Side-chain swaps in a minibinder against a Rhodobacterales STAS domain

The target was a STAS domain-containing protein from Rhodobacterales, possibly represented here by a single domain.

Target sequence: MRIAKMTTETQKHTLDLPNAFADLDPLVAFLNASRDKAVEVDCSKVAVMPSRCLQLLLGAEQQWRSEGLGFSVTNVNEGCRKSLTLLGLEPNRFEDEETV

Starting minibinder: QFFIKFFQQDFNLISRMIPALSEYMSEEAYKKLEKYRKELKRILDSKDPEENISKIISLINKIPSEISKVLEKVLKKQ

A model of the two together, with the target as the first chain:
């Protein structure tokens, strides 16, 4: 599906994180290359979300949204949710609207 | 120059993560992480945090490294 230009070009990166020590250079490179575009970060291959990865994602989310750009974290799996809970966040932190 | 606001955001996240993991770590590991967190807070709250930028960077890297060790133990059931 194609949408109007300004914030609709979505760049997608699939995180491949087999453990809590995984190399985050690919994620950093992707974010730097996508700074002026909407971003989707796919978590389908995450076994463990390292705390540094979470710091990067939360910082990027804030930066992109402050610039009026889309930023989403998708396909959050059980390994990612367990990591989020252990790190003090809601396991659905990156999912659709969470309202109580 | 440097980005004290950026380091403050990292500190805020770390301050939530340590107590969240406290039940999964030894008393010694918890005290170590709390010592690092308190030192980082002291530097960030000082009049000239920029004078200690290398220590800030060291602490910002040490804490997540220790947290990763706890995550691996818990998730692998070591």

All structures and binding effects described below were computed, and none was measured.

The first round swapped Glu72→Gln in the binder's third helix, and the variant underperformed the starting design in silico. Glu72 had rested against the target loop of Asn19, Ala20 and Phe21 and hydrogen-bonded to the Ala20 backbone. With glutamine, the binder could not be placed reliably. An amide can also form hydrogen bonds, so the contacts did not explain the loss.

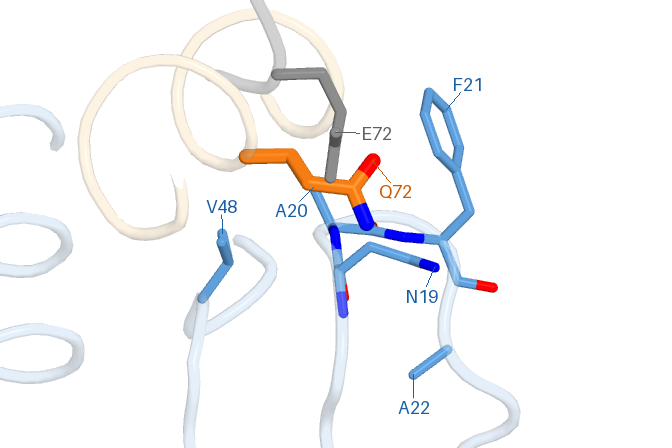
Glu72→Gln overlaid on the earlier pose near target Asn19, Ala20 and Phe21, with the old side chain gray, the new one orange and target residues blue. Here and below, any dashes link polar atoms that lie close in one sampled model; some don't hold up in repeat predictions, and the text doesn't count them.

Round 2 combined Ala20→Ser, Ser68→Met and Glu72→Leu in the binder, and predicted affinity fell. The binder's Ala20, in the first helix, had only grazed target residues 86 to 88, while Ser68 and Glu72 had both hydrogen-bonded to the backbone of the target's Ala20. No dependable binding mode emerged. Replacing those polar side chains with hydrophobic ones may have been costly, but no swap could be singled out.

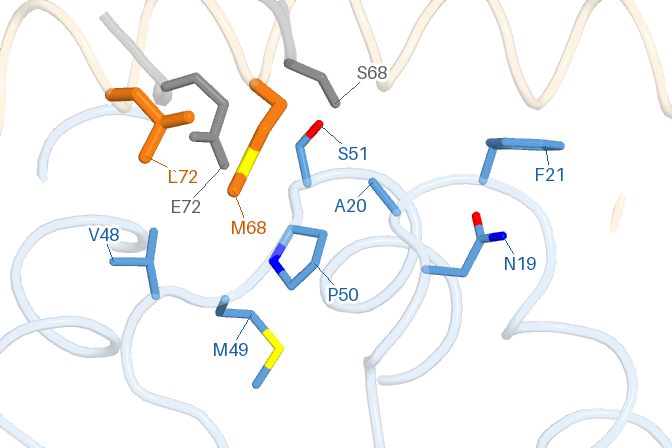
Ser68→Met and Glu72→Leu beside target Asn19, Ala20, Phe21 and Pro50.

Glu72→Trp, in round 3, was computed to be unfavorable. The binder's position became uncertain, and a large, rigid indole may have fitted poorly against the target's Asn19–Phe21 loop, where a flexible polar chain had lain.

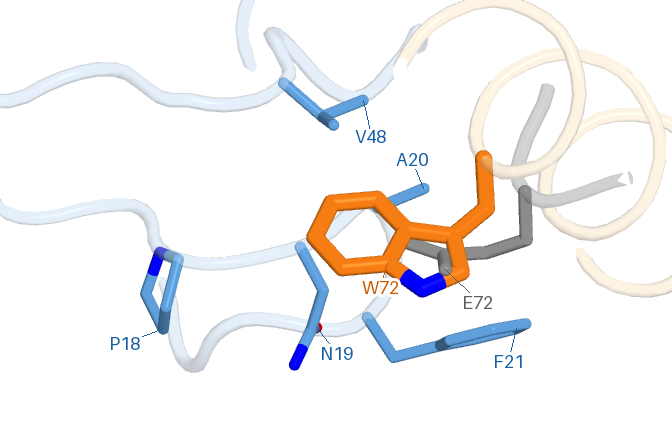
Glu72→Trp overlaid on the earlier pose near target Asn19, Ala20 and Phe21.

In round 4, Ser54→Pro left predicted binding essentially unchanged. Neither residue at this position in the binder's third helix made lasting contact with the target. Proline often disrupts helices, but it may have been tolerated this close to the helix's beginning. The starting design remained the current lead.

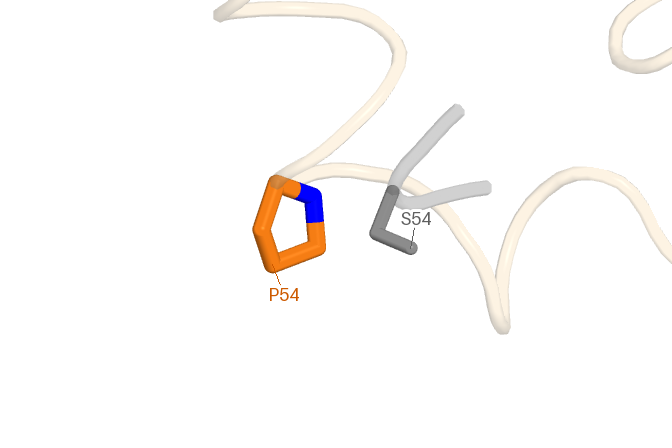
Ser54→Pro, with no target residue close enough to be drawn.

Round 5 introduced Ala20→Val, Val74→Thr and Leu75→Gly, which together were predicted to diminish binding. The binder's Val74 had touched target Leu86, and its Leu75 had lain against Val48, Lys82 and Leu86. The variant had no well-defined placement. Threonine adds polarity, and glycine removes a side chain and loosens a helix, so this largely hydrophobic contact plausibly suffered, although the swaps were not separated.

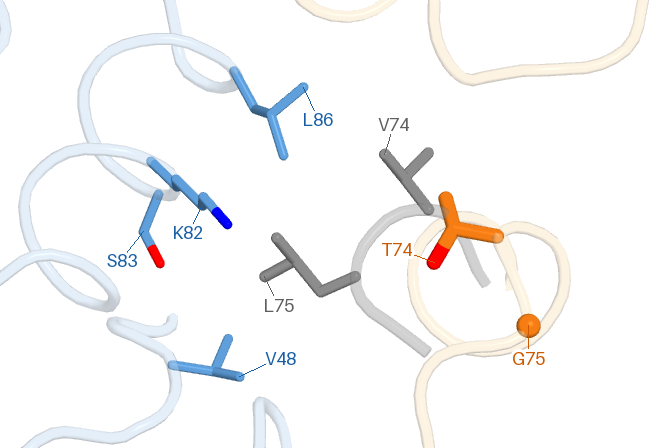
Leu75→Gly and Val74→Thr overlaid on the earlier pose near target Val48, Lys82 and Leu86.

With Ser68→Val in round 6, predicted affinity dropped. The serine had sat against target Ala20 and Phe21, hydrogen-bonding to the Ala20 backbone. Valine has no side-chain group able to make such a bond, and the complex could not be modelled with confidence, suggesting that this site preferred a polar residue.

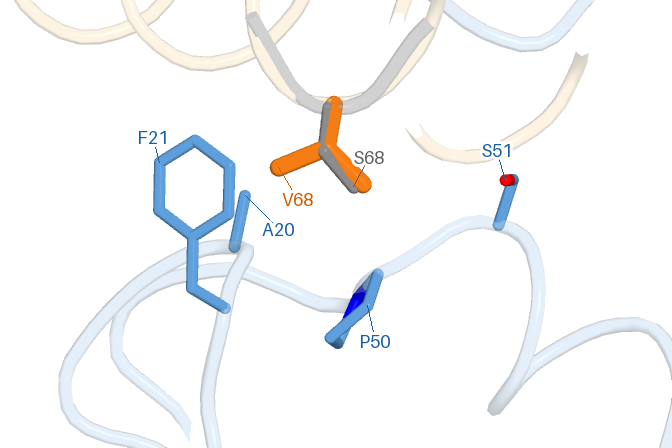
Ser68→Val overlaid on the earlier pose among target Ala20, Phe21, Pro50 and Ser51.

The round 7 variant, carrying Asp10→Glu, Ala20→Gln and Val74→Leu, underperformed in silico. Asp10, in the binder's first helix, had hydrogen-bonded to target Gln55, and the other two positions lay by target Leu86. Each swap lengthened a side chain, so crowding was possible, but the docking was too uncertain to show it.

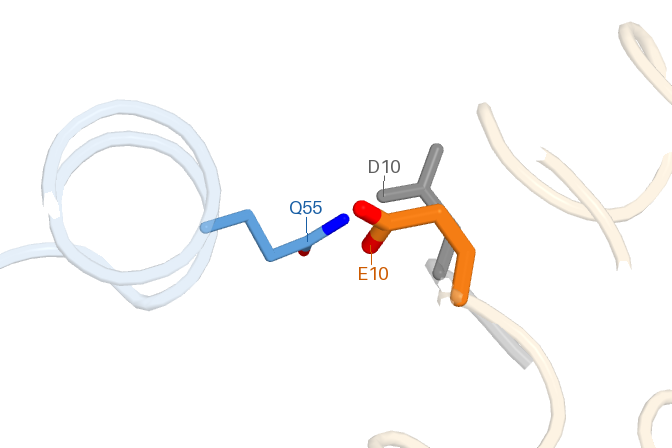
Asp10→Glu overlaid on the earlier pose beside target Gln55.

Round 8 brought together Asn61→Asp, Pro64→Thr and Glu72→Gln, and the combination was predicted to boost binding. Asn61 had hydrogen-bonded to target Arg52, whereas Asp61 made no persistent contact in this model. Thr64 lay against Arg52 as the proline had, and Gln72 kept the hydrogen bond to the target's Ala20 backbone. These contacts offered little explanation. Removing a proline from within the third helix may have steadied it, and aspartate complements the charge of a nearby arginine. Since Glu72→Gln alone had been unfavorable, the gain presumably depended on one or both of its companions. All three swaps passed into the current lead.

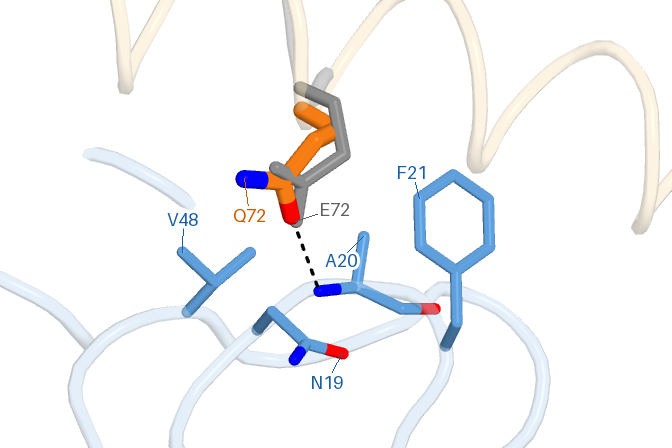
Glu72→Gln beside target Asn19, Ala20 and Phe21.

Predicted affinity fell steeply in round 9, with Asp10→Tyr, Thr64→Gln and Lys69→Met. In the current lead, these binder positions met target Gln55, Arg52 and Phe21, respectively. The variant found no credible placement. A bulky ring may have disrupted the hydrogen bond to Gln55, but with three sites altered the cause stayed open.

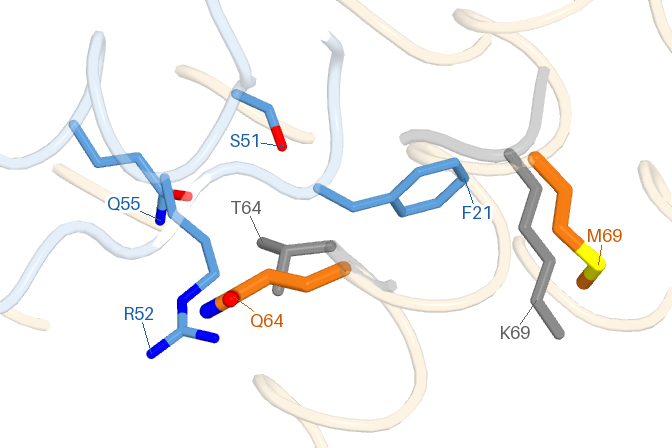
Thr64→Gln and Lys69→Met overlaid on the earlier pose near target Arg52, Gln55 and Phe21.

Round 10 made the single swap Leu21→Tyr in the binder's first helix, which was computed to be strongly unfavorable. Leu21 had formed a hydrophobic contact with target Leu86, and with tyrosine the binding mode was unresolved. The longer aromatic side chain and its hydroxyl probably did not suit a space that leucine filled well.

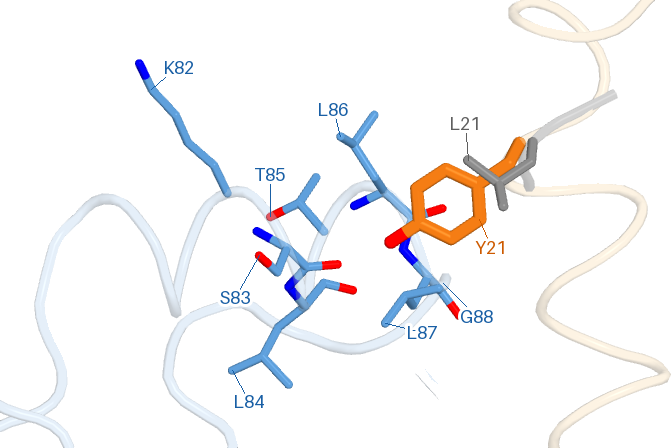
Leu21→Tyr overlaid on the earlier pose near target Thr85, Leu86 and Leu87.

In round 11, the binder's Ala20→Ser outperformed the current lead in silico. Where alanine had merely brushed the target, serine hydrogen-bonded to the backbone of Thr85, Leu86 and Gly88. A target helix ends here, and helix ends typically expose carbonyl groups that a small hydroxyl can reach. The result suggested that the loss in round 2 owed more to the other swaps, though the background had since changed. Ser20 was carried forward.

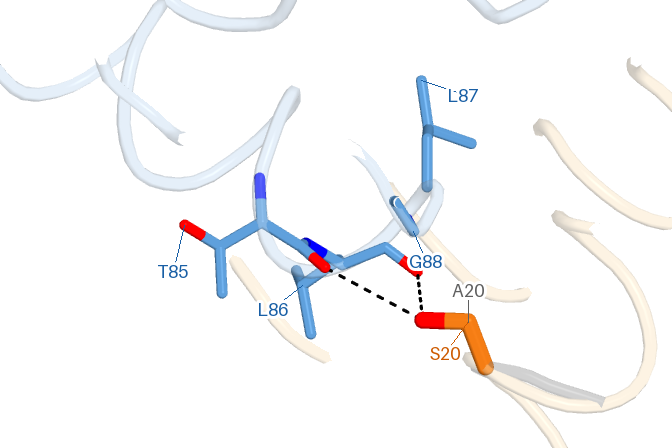
The binder's Ala20→Ser beside target Thr85, Leu86, Leu87 and Gly88.

Thr64→Leu was predicted to diminish binding in round 12. In the model of the current lead, Thr64 now hydrogen-bonded to target Arg52. Leucine lay against Arg52 and Gln55 but could not make that bond, so added nonpolar contact apparently did not compensate on this polar part of the target.

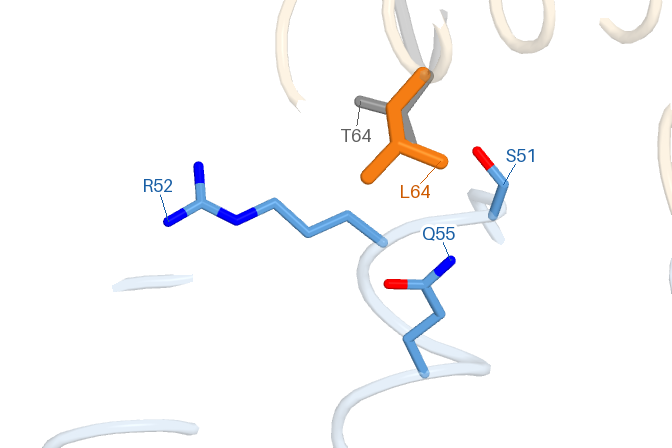
Thr64→Leu beside target Ser51, Arg52 and Gln55.

Round 13 applied Ile60→Tyr, Leu71→Glu and Gln72→Ser, and the variant underperformed by a wide margin in silico. Ile60 had only skimmed target Arg52, but Leu71 had nestled against Leu86 and Leu87, and Gln72 had bonded to the target's Ala20 backbone. No trustworthy complex was obtained. Placing a charge against leucines was a likely penalty, and serine may have been too short to reach the loop, though neither was tested alone.

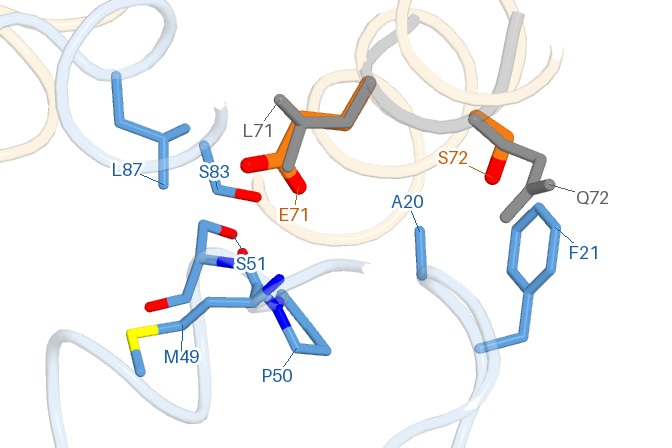
Leu71→Glu and Gln72→Ser overlaid on the earlier pose near target Ala20, Phe21 and Leu87.

Gln9→Thr, Asp61→Glu and Thr64→Trp, in round 14, were together computed to be highly unfavorable. In the current lead, Gln9 hydrogen-bonded to target Gln62, while Asp61 now formed a salt bridge with Arg52 alongside the bond from Thr64. The variant's orientation was indeterminate. Changing the reach or bulk of all three side chains may have put these polar pairings out of register.

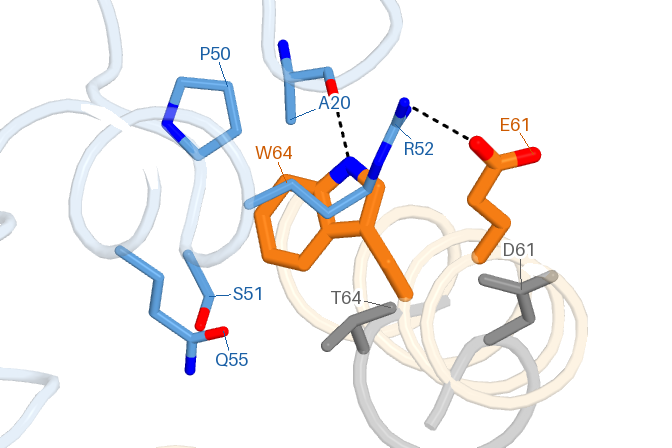
Thr64→Trp and Asp61→Glu near target Ser51, Arg52 and Gln55.

After Met17→Thr, Asp61→Gln and Leu71→Ile in round 15, predicted affinity fell sharply. The binder's Met17 had reached target Ser51 and Leu87, and its Leu71 had met Leu86 and Leu87. The new model was too uncertain to assign contacts. Both hydrophobic positions received β-branched residues, which are less suited to helices, and glutamine removed the charge facing Arg52; any of these could have contributed.

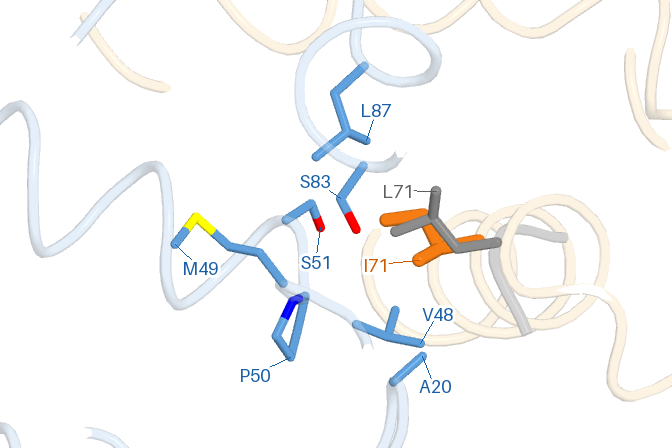
Leu71→Ile overlaid on the earlier pose near target Val48, Ser83 and Leu87.

Round 16 swapped Arg16→Ile in the binder's first helix, and predicted affinity rose. Arginine had hydrogen-bonded to the backbone of target Gly88, whereas isoleucine lay directly against that residue. Glycine leaves its backbone open to close approach, and a compact nonpolar side chain may have covered it at less cost than a long, flexible, charged one. Ile16 joined the current lead.

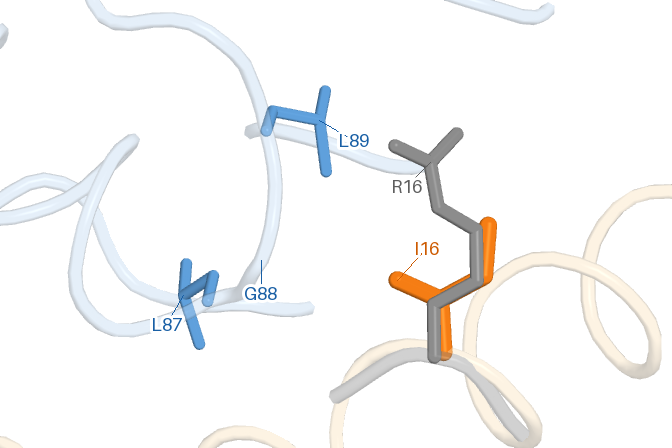
Arg16→Ile beside target Leu87, Gly88 and Leu89.

With Ser68→Asp in round 17, the variant greatly outperformed the current lead in silico. The serine's contacts with target Ala20 and Phe21 gave way to contact with Pro50 and Ser51, including hydrogen bonds to both the backbone and side chain of Ser51. That residue begins a target helix, where free backbone NH groups and a partial positive charge favor a carboxylate. Such capping would be unavailable to the valine and methionine tried earlier. Elsewhere, contact with target Leu54 passed from the binder's Met17 to its Leu13. Asp68 was kept.

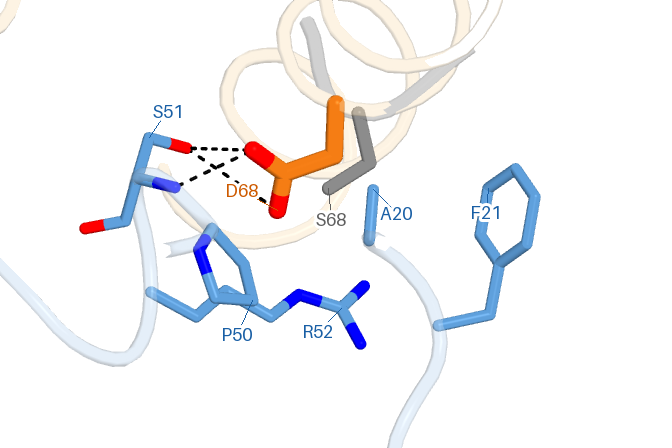
Ser68→Asp among target Ala20, Phe21, Pro50, Ser51 and Arg52.

The best design overall thus carried Arg16→Ile, Ala20→Ser, Asn61→Asp, Pro64→Thr, Ser68→Asp and Glu72→Gln. It far outperformed the starting design in silico, and its interface was predicted with confidence.

Final minibinder: QFFIKFFQQDFNLISIMIPSLSEYMSEEAYKKLEKYRKELKRILDSKDPEENISKIISLIDKITSEIDKVLQKVLKKQ

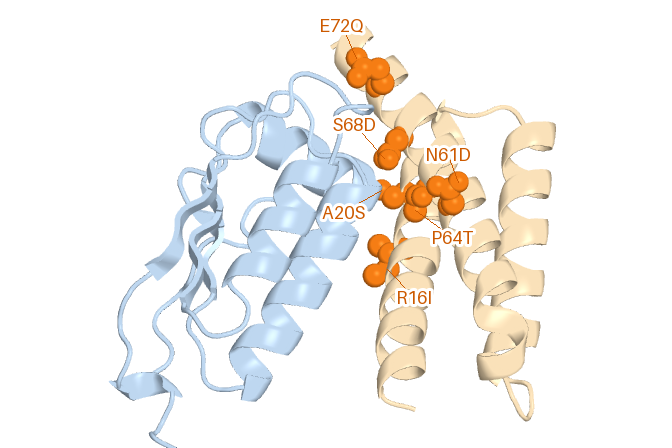
The whole final complex, with the target pale blue, the binder pale orange and side chains that differ from the start as orange spheres.

Against this target, the predictions favored a hydrophobic center bordered by short polar side chains that meet exposed backbone. The binder's Met17, Leu21, Tyr24, Leu71, Val74 and Leu75 enclosed the target's Leu86 and Leu87, while Leu13 covered Leu54 and Leu58, and Phe6 lay against Gly59 and Gln63. The clearest preferences, each from a single swap, were aspartate at binder position 68 for the helix beginning at target Ser51, serine at 20 for the backbone around Leu86 and Gly88, and isoleucine at 16 over Gly88. The binder's Gln9 and Gln72 supplied hydrogen bonds to target Gln62 and Ala20, with Asp10 against Gln55 and Lys69 against Phe21. Asp61 and Thr64 were favored only as part of a combination, and their contacts with Arg52 did not persist in the final model.

The predictions disfavored tyrosine at binder position 21, tryptophan at 72, valine at 68 and leucine at 64. Less certainly, because the evidence came from combined swaps, they also argued against shortening the hydrophobic side chains around target Leu86 and Leu87 or making them polar.